Our target was a calcium-binding protein from Pseudomonas, possibly just one domain of it, and the binder was a nanobody. Everything I'll describe, structures and effects alike, is a plausible prediction from a structural model, not something measured at the bench. Numbering ran sequentially along each chain, so it won't match the usual antibody schemes.

Target: MATINGNNNANTLTGGAPADTLNGQGGNDTLDGGAGNDLLIGGRGNDTYRFGLGYGADVVDNSGGTNNDVDVIALISINASDIRLYRIGNDLVLTLLASGETLTVSQYFLDADHAIDRTSELNLPIDNR

Starting binder: QVQLVESGGGSVQAGGSLRLSCAASGNIDSINILGWFRQAPGKEREGVAALRIGLGSTYYADSVKGRFTVSLDNAKNTVYLQMNSLKPEDTALYYCAAGELFPLSGTLSPEVYDYWGQGTQVTVSA

Structure prediction before any mutation:
Amino acid sequence: MATINGNNNANTLTGGAPADTLNGQGGNDTLDGGAGNDLLIGGRGNDTYRFGLGYGADVVDNSGGTNNDVDVIALISINASDIRLYRIGNDLVLTLLASGETLTVSQYFLDADHAIDRTSELNLPIDNR
Amino acid sequence: QVQLVESGGGSVQAGGSLRLSCAASGNIDSINILGWFRQAPGKEREGVAALRIGLGSTYYADSVKGRFTVSLDNAKNTVYLQMNSLKPEDTALYYCAAGELFPLSGTLSPEVYDYWGQGTQVTVSA
Repeated sequence: MATINGNNNANTLTGGAPADTLNGQGGNDTLDGGAGNDLLIGGRGNDTYRFGLGYGADVVDNSGGTNNDVDVIALISINASDIRLYRIGNDLVLTLLASGETLTVSQYFLDADHAIDRTSELNLPIDNR
Repeated sequence: QVQLVESGGGSVQAGGSLRLSCAASGNIDSINILGWFRQAPGKEREGVAALRIGLGSTYYADSVKGRFTVSLDNAKNTVYLQMNSLKPEDTALYYCAAGELFPLSGTLSPEVYDYWGQGTQVTVSA
């Protein structure tokens, strides 16, 4: 388990196979936990969290930014349709259908702009058959 | 590659309504977010409404809240923008947009969108 810290500049942080903590701090950062069950903290700025097959069960803490930040998850070699969305408490969980691997966005639903009327299963993908 | 084709623009008097449509085709399996943007003469393009695939949550610019509604017909791969109580300041070229990124914030920012339609004109006269 390692802690990898950026600085106030744009950083690309890459974890290894063990469980890692990646902390972008300030700047527009790209956080790639790699394998393992990682904690990804974007901090301030426009941050990109990478997720895909083989990434394990990662957790995103996106609480360090402002409402003006553009924070995104980049799906690596997978499509939007490969993912099922769940709400667990106040967390948003992205689950890969093929492997059961997850990316949990901590406290996502505490933001009033993210509120939804229904709290059960959230699987409403676009139908592209 | 995703193609987006808007329709439904036109001229209407203040207080009227229009419904814009955007048909999506191509590799739509990759899309996480759908949005509507507009650009009036002399102004920058601004986000109007967005709809997140999967969650179904919607987002609106403050200037249109309560008047505009974005919706998705999954069977037709078509997103709509219902515009009610139109005002002259709503006059603009309206664009449909789609993005492959999964935004956690900034859903009305153009930078989270990868694909853009050519736009459809909405003109609201006083």

The modelled site combined target strands, a helix and nearby loops. The binder's CDR3 did much of the work. Its F102 paired backbone to backbone with the target's I73 and packed on I73, L85, L92 and L94. Its L104 sat among Y49, D71, I73, V105 and Y108, while S105 hydrogen-bonded with D69 and D71. In CDR1, the backbone of D29 bonded to the target's A80 and S81, and N32 touched A80. In CDR2, L55 packed on L85 and L122, and Y59 hydrogen-bonded to Y108. This was our first baseline.

## P103→L

When P103→L was applied, contact with the target was predicted to weaken severely, so the baseline stayed. P103 lies in CDR3 between F102 and L104, and it had only brushed the target's D71 and V72. With leucine there, the model found no reliable placement for the binder. So little contact can't explain so large a drop. Losing proline's rigidity between two well-anchored neighbors is one possible reason.

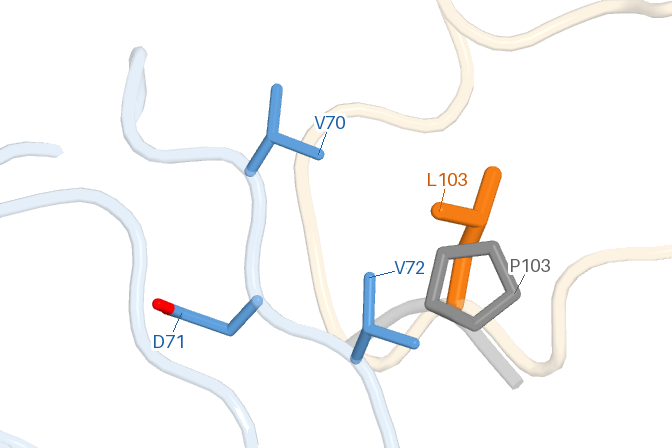
Close-up of P103→L near the target's V70, D71 and V72, with the old side chain in gray, the new one in orange and the target's residues in blue. Throughout, dashed lines are the polar contacts of just the one model drawn; the discussion ignores those that don't recur across predictions.

## S30→E

Quick pass on S30→E: it seemed to hurt predicted binding badly, and the baseline was kept. S30, in CDR1, had made only glancing contact with the target's N79 and A80. The glutamate mutant gave no dependable pose, so there were no new contacts to read. The substitution put a negative charge where a small neutral side chain had been, which may have been unwelcome, but the old contacts don't settle it.

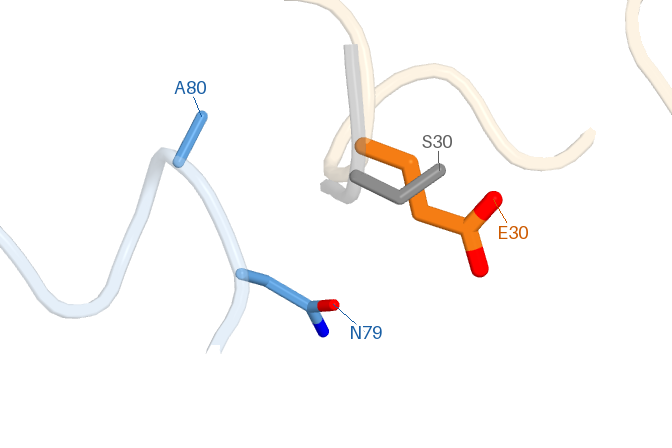
Close-up of S30→E beside the target's N79 and A80.

## F102→H

The predicted binding call for F102→H against the target was a large loss, and the baseline didn't move. In CDR3, F102 had pressed its ring against the target's I73, L85, L92 and L94, all greasy side chains. The histidine mutant had no trustworthy pose. Histidine is smaller and more polar than phenylalanine, so it was probably a poor match for that nonpolar pocket.

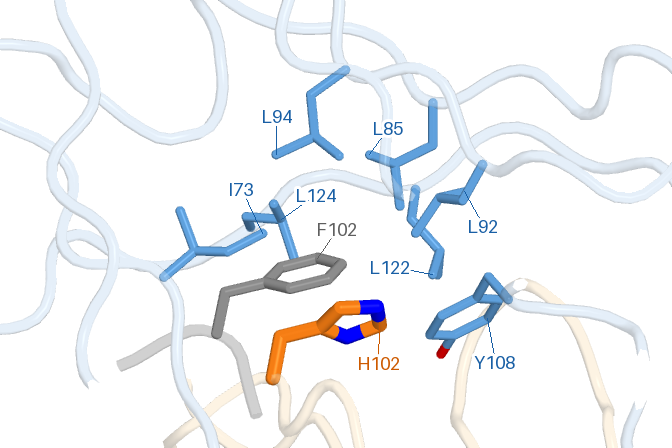
Close-up of F102→H among the target's I73, L85, L92 and L94.

## N32→Y with S105→N

In the event of N32→Y and S105→N together, affinity for the target was predicted to increase, and the double mutant became the baseline. In CDR1, N32 had touched only A80. Y32 packed on L75, N79, A80 and I83, and its side chain hydrogen-bonded to the backbone of I78, N79 and A80. In CDR3, N105 kept side-chain hydrogen bonds to D71 and added packing on V70 and D71, though S105's bond to D69 went. The larger tyrosine plausibly helped by covering more surface, but the pair arrived together, so neither substitution can claim the gain.

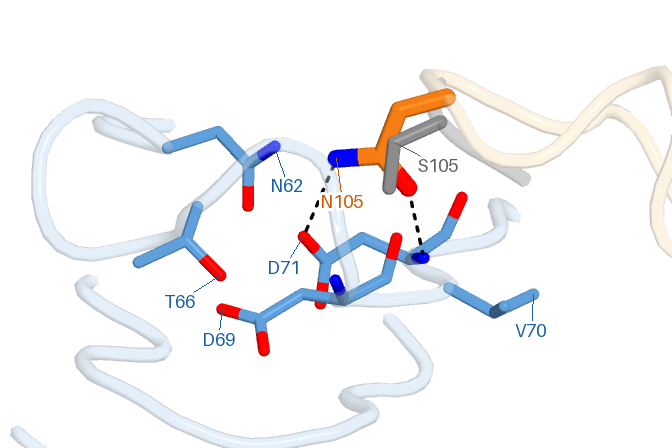
Close-up of S105→N near the target's D69, V70 and D71.

## T107→W

Applied to this new baseline, T107→W was predicted to be beneficial for binding the target, and it was carried forward. T107, late in CDR3, had made no steady contact. W107 packed on the target's H114. Nearby, the backbone of L104 exchanged its hydrogen bond to H114 for one to Y108. A broad aromatic side chain resting on histidine, where threonine had reached nothing, is the likely source of the gain.

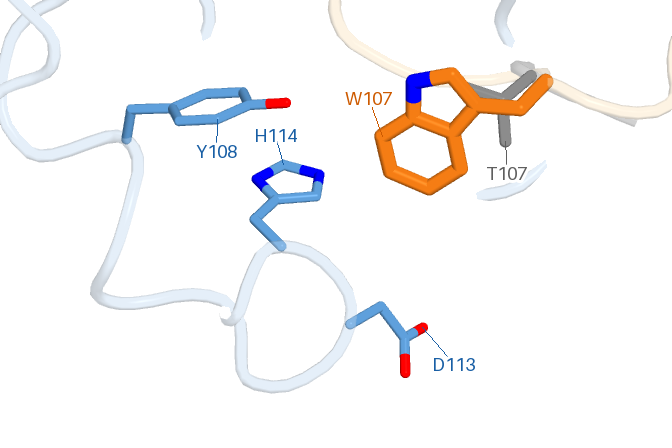
Close-up of T107→W beside the target's Y108, D113 and H114.

## P103→M with N105→G

When P103→M and N105→G were applied together, contact with the target was predicted to weaken severely, and the baseline held. P103 had barely met D71 and V72. N105 had packed on V70 and D71 and hydrogen-bonded to D71 through its side chain. Glycine has no side chain to do either job, which may have contributed. But the model offered no reliable pose, and with two substitutions in one mutant the blame can't be divided.

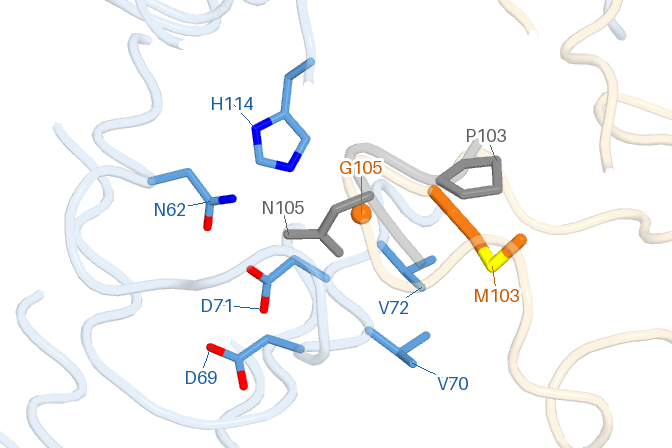
Close-up of N105→G and P103→M around the target's V70, D71 and V72.

## Y32→H

Quick pass on Y32→H: it seemed to hurt predicted binding badly, so the tyrosine stayed in the baseline. H32 still packed on the target's L75, N79 and A80, but it hydrogen-bonded only to the backbone of I78. Y32 had also bonded to the backbone of N79 and A80. Elsewhere, D29 lost its bond to the S81 backbone, and R52 lost one to Y108. The smaller, more polar ring probably served this patch less well.

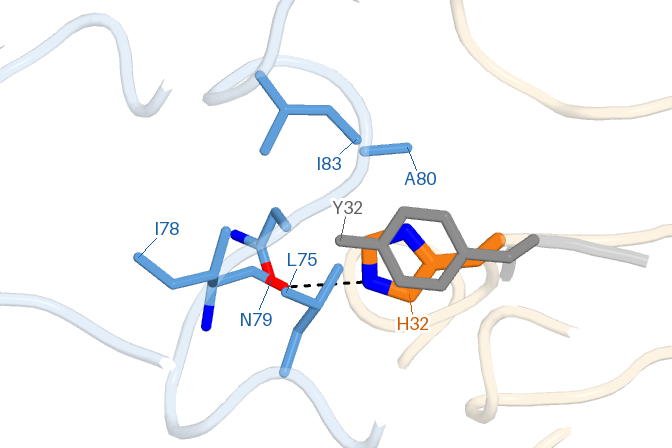
Close-up of Y32→H against the target's L75, I78, N79 and A80.

## S57→F

The predicted binding call for S57→F against the target was a large loss, and the baseline was unchanged. S57, in CDR2, had grazed the target's A115 and I116. F57 was far bigger, yet it found no steady contact of its own. N105 also lost its packing on V70, and D29 its bond to the S81 backbone. Those are modest changes, and they don't fully explain the size of the drop. Perhaps the bulky ring simply didn't fit.

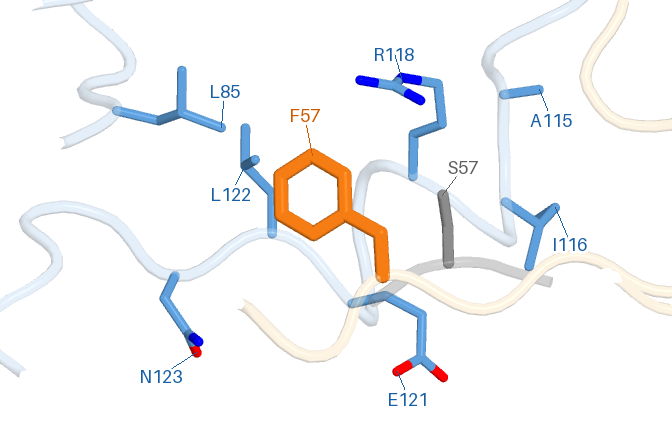
Close-up of S57→F near the target's A115 and I116.

## L101→W

In the event of L101→W, affinity for the target was predicted to decrease greatly, and the baseline remained. L101 sits early in the CDR3 contact stretch, where it had packed on the target's V72 and A74. The tryptophan mutant had no dependable pose. Tryptophan is nonpolar enough for such neighbors but much larger than leucine, so size is the likelier problem.

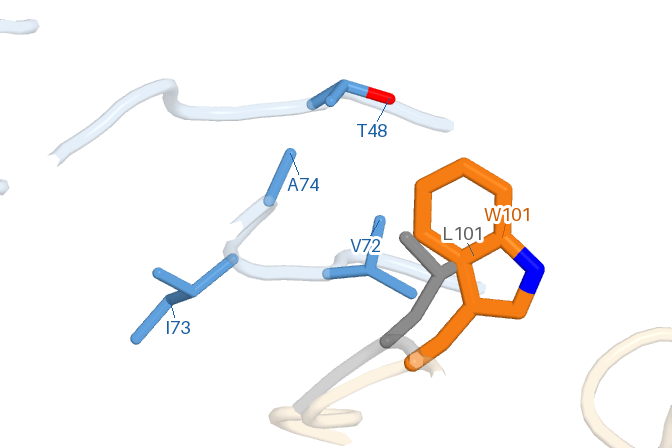
Close-up of L101→W over the target's V72, I73 and A74.

## W107→A

Applied to the baseline, W107→A was predicted to be detrimental to binding the target, a plain loss rather than a severe one, and W107 was retained. The alanine made no steady contact, so the packing on H114 disappeared. L104's backbone went back to bonding with H114, and L104 regained packing on N62, but that didn't make up the difference. Taken with the threonine result, this suggests the large aromatic side chain itself was useful here.

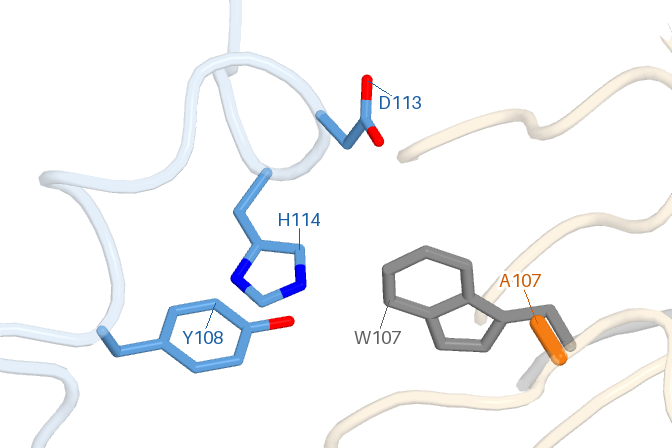
Close-up of W107→A beside the target's Y108, D113 and H114.

## L55→Y

When L55→Y was applied, contact with the target was predicted to weaken severely, so the baseline kept its leucine. In CDR2, L55 had packed on the target's L85 and I116. Y55 held on to L85 and picked up D117 and L122, so it didn't lack partners. However, D29 in CDR1 lost both side-chain hydrogen bonds to S81. Tyrosine's extra size and polarity may have disturbed the fit, though the contacts only partly account for so large a loss.

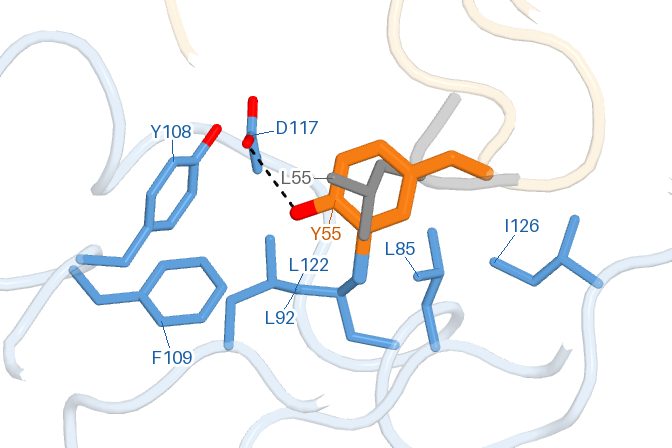
Close-up of L55→Y around the target's L85, D117 and L122.

## Y32→E

Quick pass on Y32→E: it seemed to hurt predicted binding badly, and the baseline stood. Y32 had packed on L75 and A80 and hydrogen-bonded to the backbone of I78, N79 and A80. The glutamate mutant had no reliable pose. It replaced an aromatic ring with a negative charge beside nonpolar target side chains, a likely mismatch.

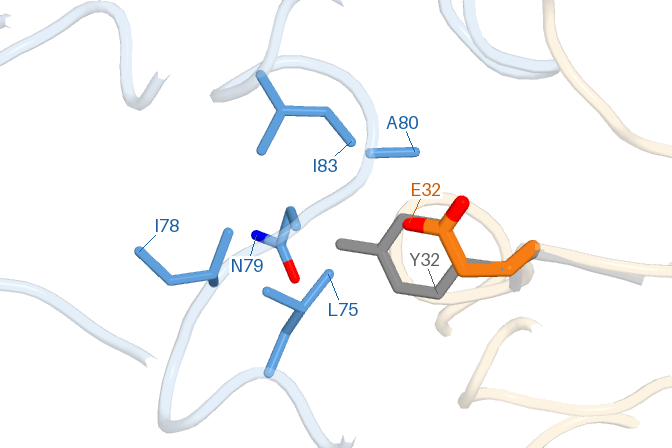
Close-up of Y32→E laid onto the earlier design's pose, near the target's L75, I78, N79 and A80.

## Y32→R

The predicted binding call for Y32→R against the target was also a large loss, leaving the baseline as it was. The same tyrosine contacts were at stake, and again no trustworthy pose emerged. Arginine is long and can hydrogen-bond, but it is positively charged and not aromatic. With both charges failing here, charge of either sign looks like a poor substitute for the tyrosine ring.

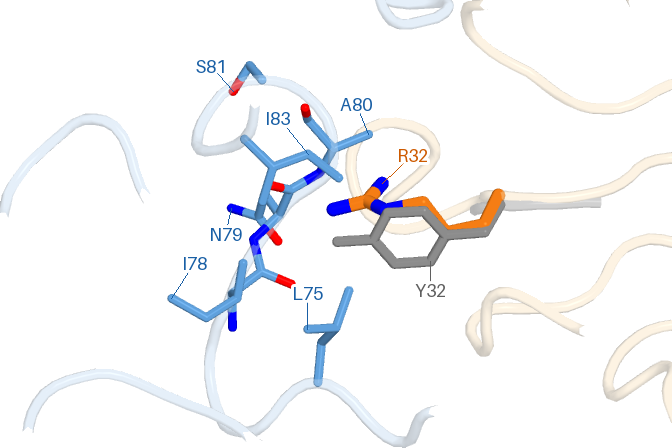
Close-up of Y32→R laid onto the earlier design's pose, near the target's L75, I78, N79 and A80.

## N105→H

In the event of N105→H, affinity for the target was predicted to decrease greatly, and N105 stayed in the baseline. N105 had packed on V70 and D71, with side-chain hydrogen bonds to D71. H105 shifted its contacts toward N62, G65 and T66. It still packed on D71 and bonded to it backbone to backbone, but the side-chain bonds to D71 were gone. Histidine's bulkier ring probably couldn't reproduce asparagine's compact polar fit.

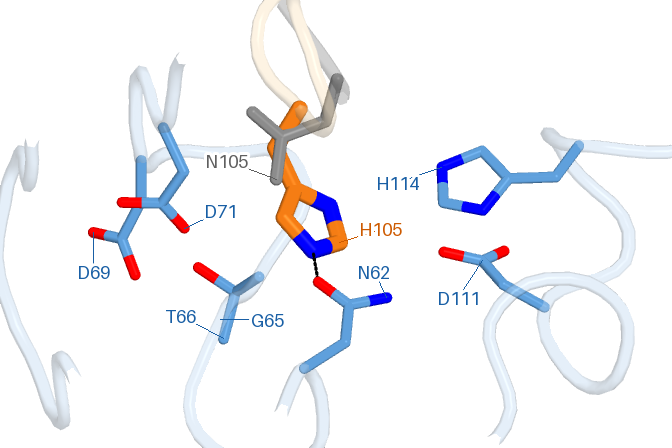
Close-up of N105→H near the target's N62, G65, T66 and D71.

## G54→V

Applied to the baseline, G54→V was predicted to be beneficial for binding the target, and it was carried forward. In CDR2, G54 had barely met the target's L85. V54 packed on A80, I83 and L85. R52 also switched its hydrogen bond from Y108 to the backbone of D113, and Y59 packed on D113. The likely reason is simple: a small nonpolar side chain now covered a nonpolar patch that glycine had left bare.

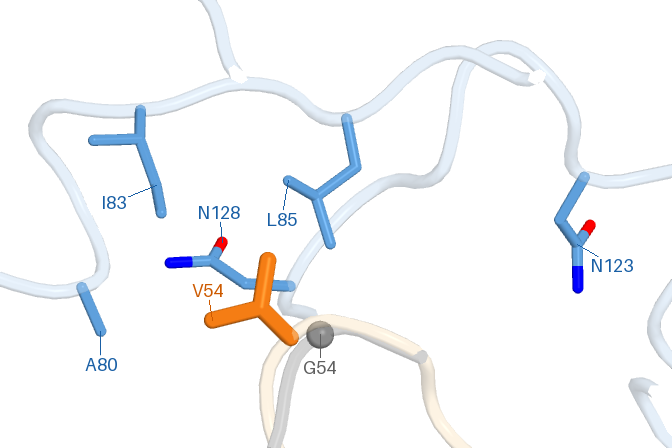
Close-up of G54→V against the target's A80, I83 and L85.

## S30→I with Y32→W

When S30→I and Y32→W were applied together, contact with the target was predicted to weaken, plainly but not severely, and the baseline stayed. I30 still only brushed N79. W32 kept the packing on L75, N79, A80 and I83 and added I78, but it lost all the side-chain hydrogen bonds to the backbone of I78, N79 and A80. Losing those polar contacts is a plausible cause, though the paired substitution at S30 leaves some doubt.

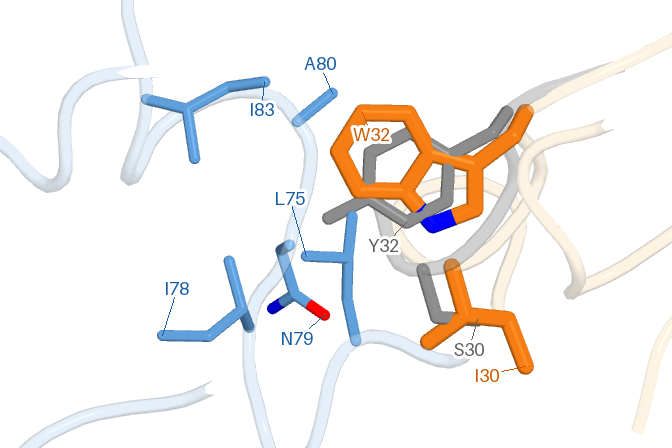
Close-up of Y32→W and S30→I near the target's L75, I78, N79, A80 and I83.

## The final design

The last baseline, then, was the best design overall: the starting nanobody plus N32→Y, G54→V, S105→N and T107→W. Its binding was predicted to be far better than the start's, with a confidently modelled interface.

Final binder: QVQLVESGGGSVQAGGSLRLSCAASGNIDSIYILGWFRQAPGKEREGVAALRIVLGSTYYADSVKGRFTVSLDNAKNTVYLQMNSLKPEDTALYYCAAGELFPLNGWLSPEVYDYWGQGTQVTVSA

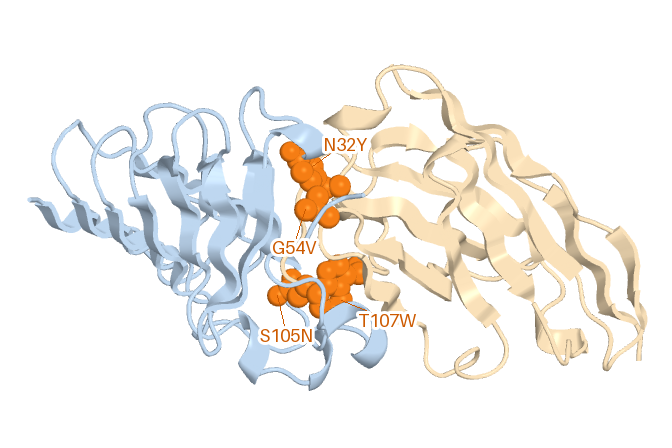
The whole final complex, with the target in pale blue, the binder in pale orange and the side chains that differ from the start as orange spheres.

## What this target wants from a binder

The predictions favor a nonpolar CDR3 core along the target's V72 to A74 strand. At 102 that means phenylalanine rather than histidine, and at 101 leucine rather than tryptophan. L104 was never varied, but it kept a broad set of contacts throughout. P103 is best left alone: leucine failed there, and methionine failed alongside a second change.

At 32, the predictions favor tyrosine, which offers both a ring for L75, A80 and I83 and hydrogen bonds to the nearby backbone. Histidine, glutamate and arginine all did much worse, and tryptophan did worse in a paired mutant. Asparagine at 105 suits D71 better than histidine does, although its own share of the original gain was never isolated.

Tryptophan at 107 helps against H114, and valine at 54 fills the patch formed by A80, I83 and L85. In CDR2, keep leucine at 55 and the small serine at 57, since larger aromatics were predicted to hurt at both. Finally, avoid glutamate at 30 and charge at 32, and don't assume that a bigger side chain means a better fit.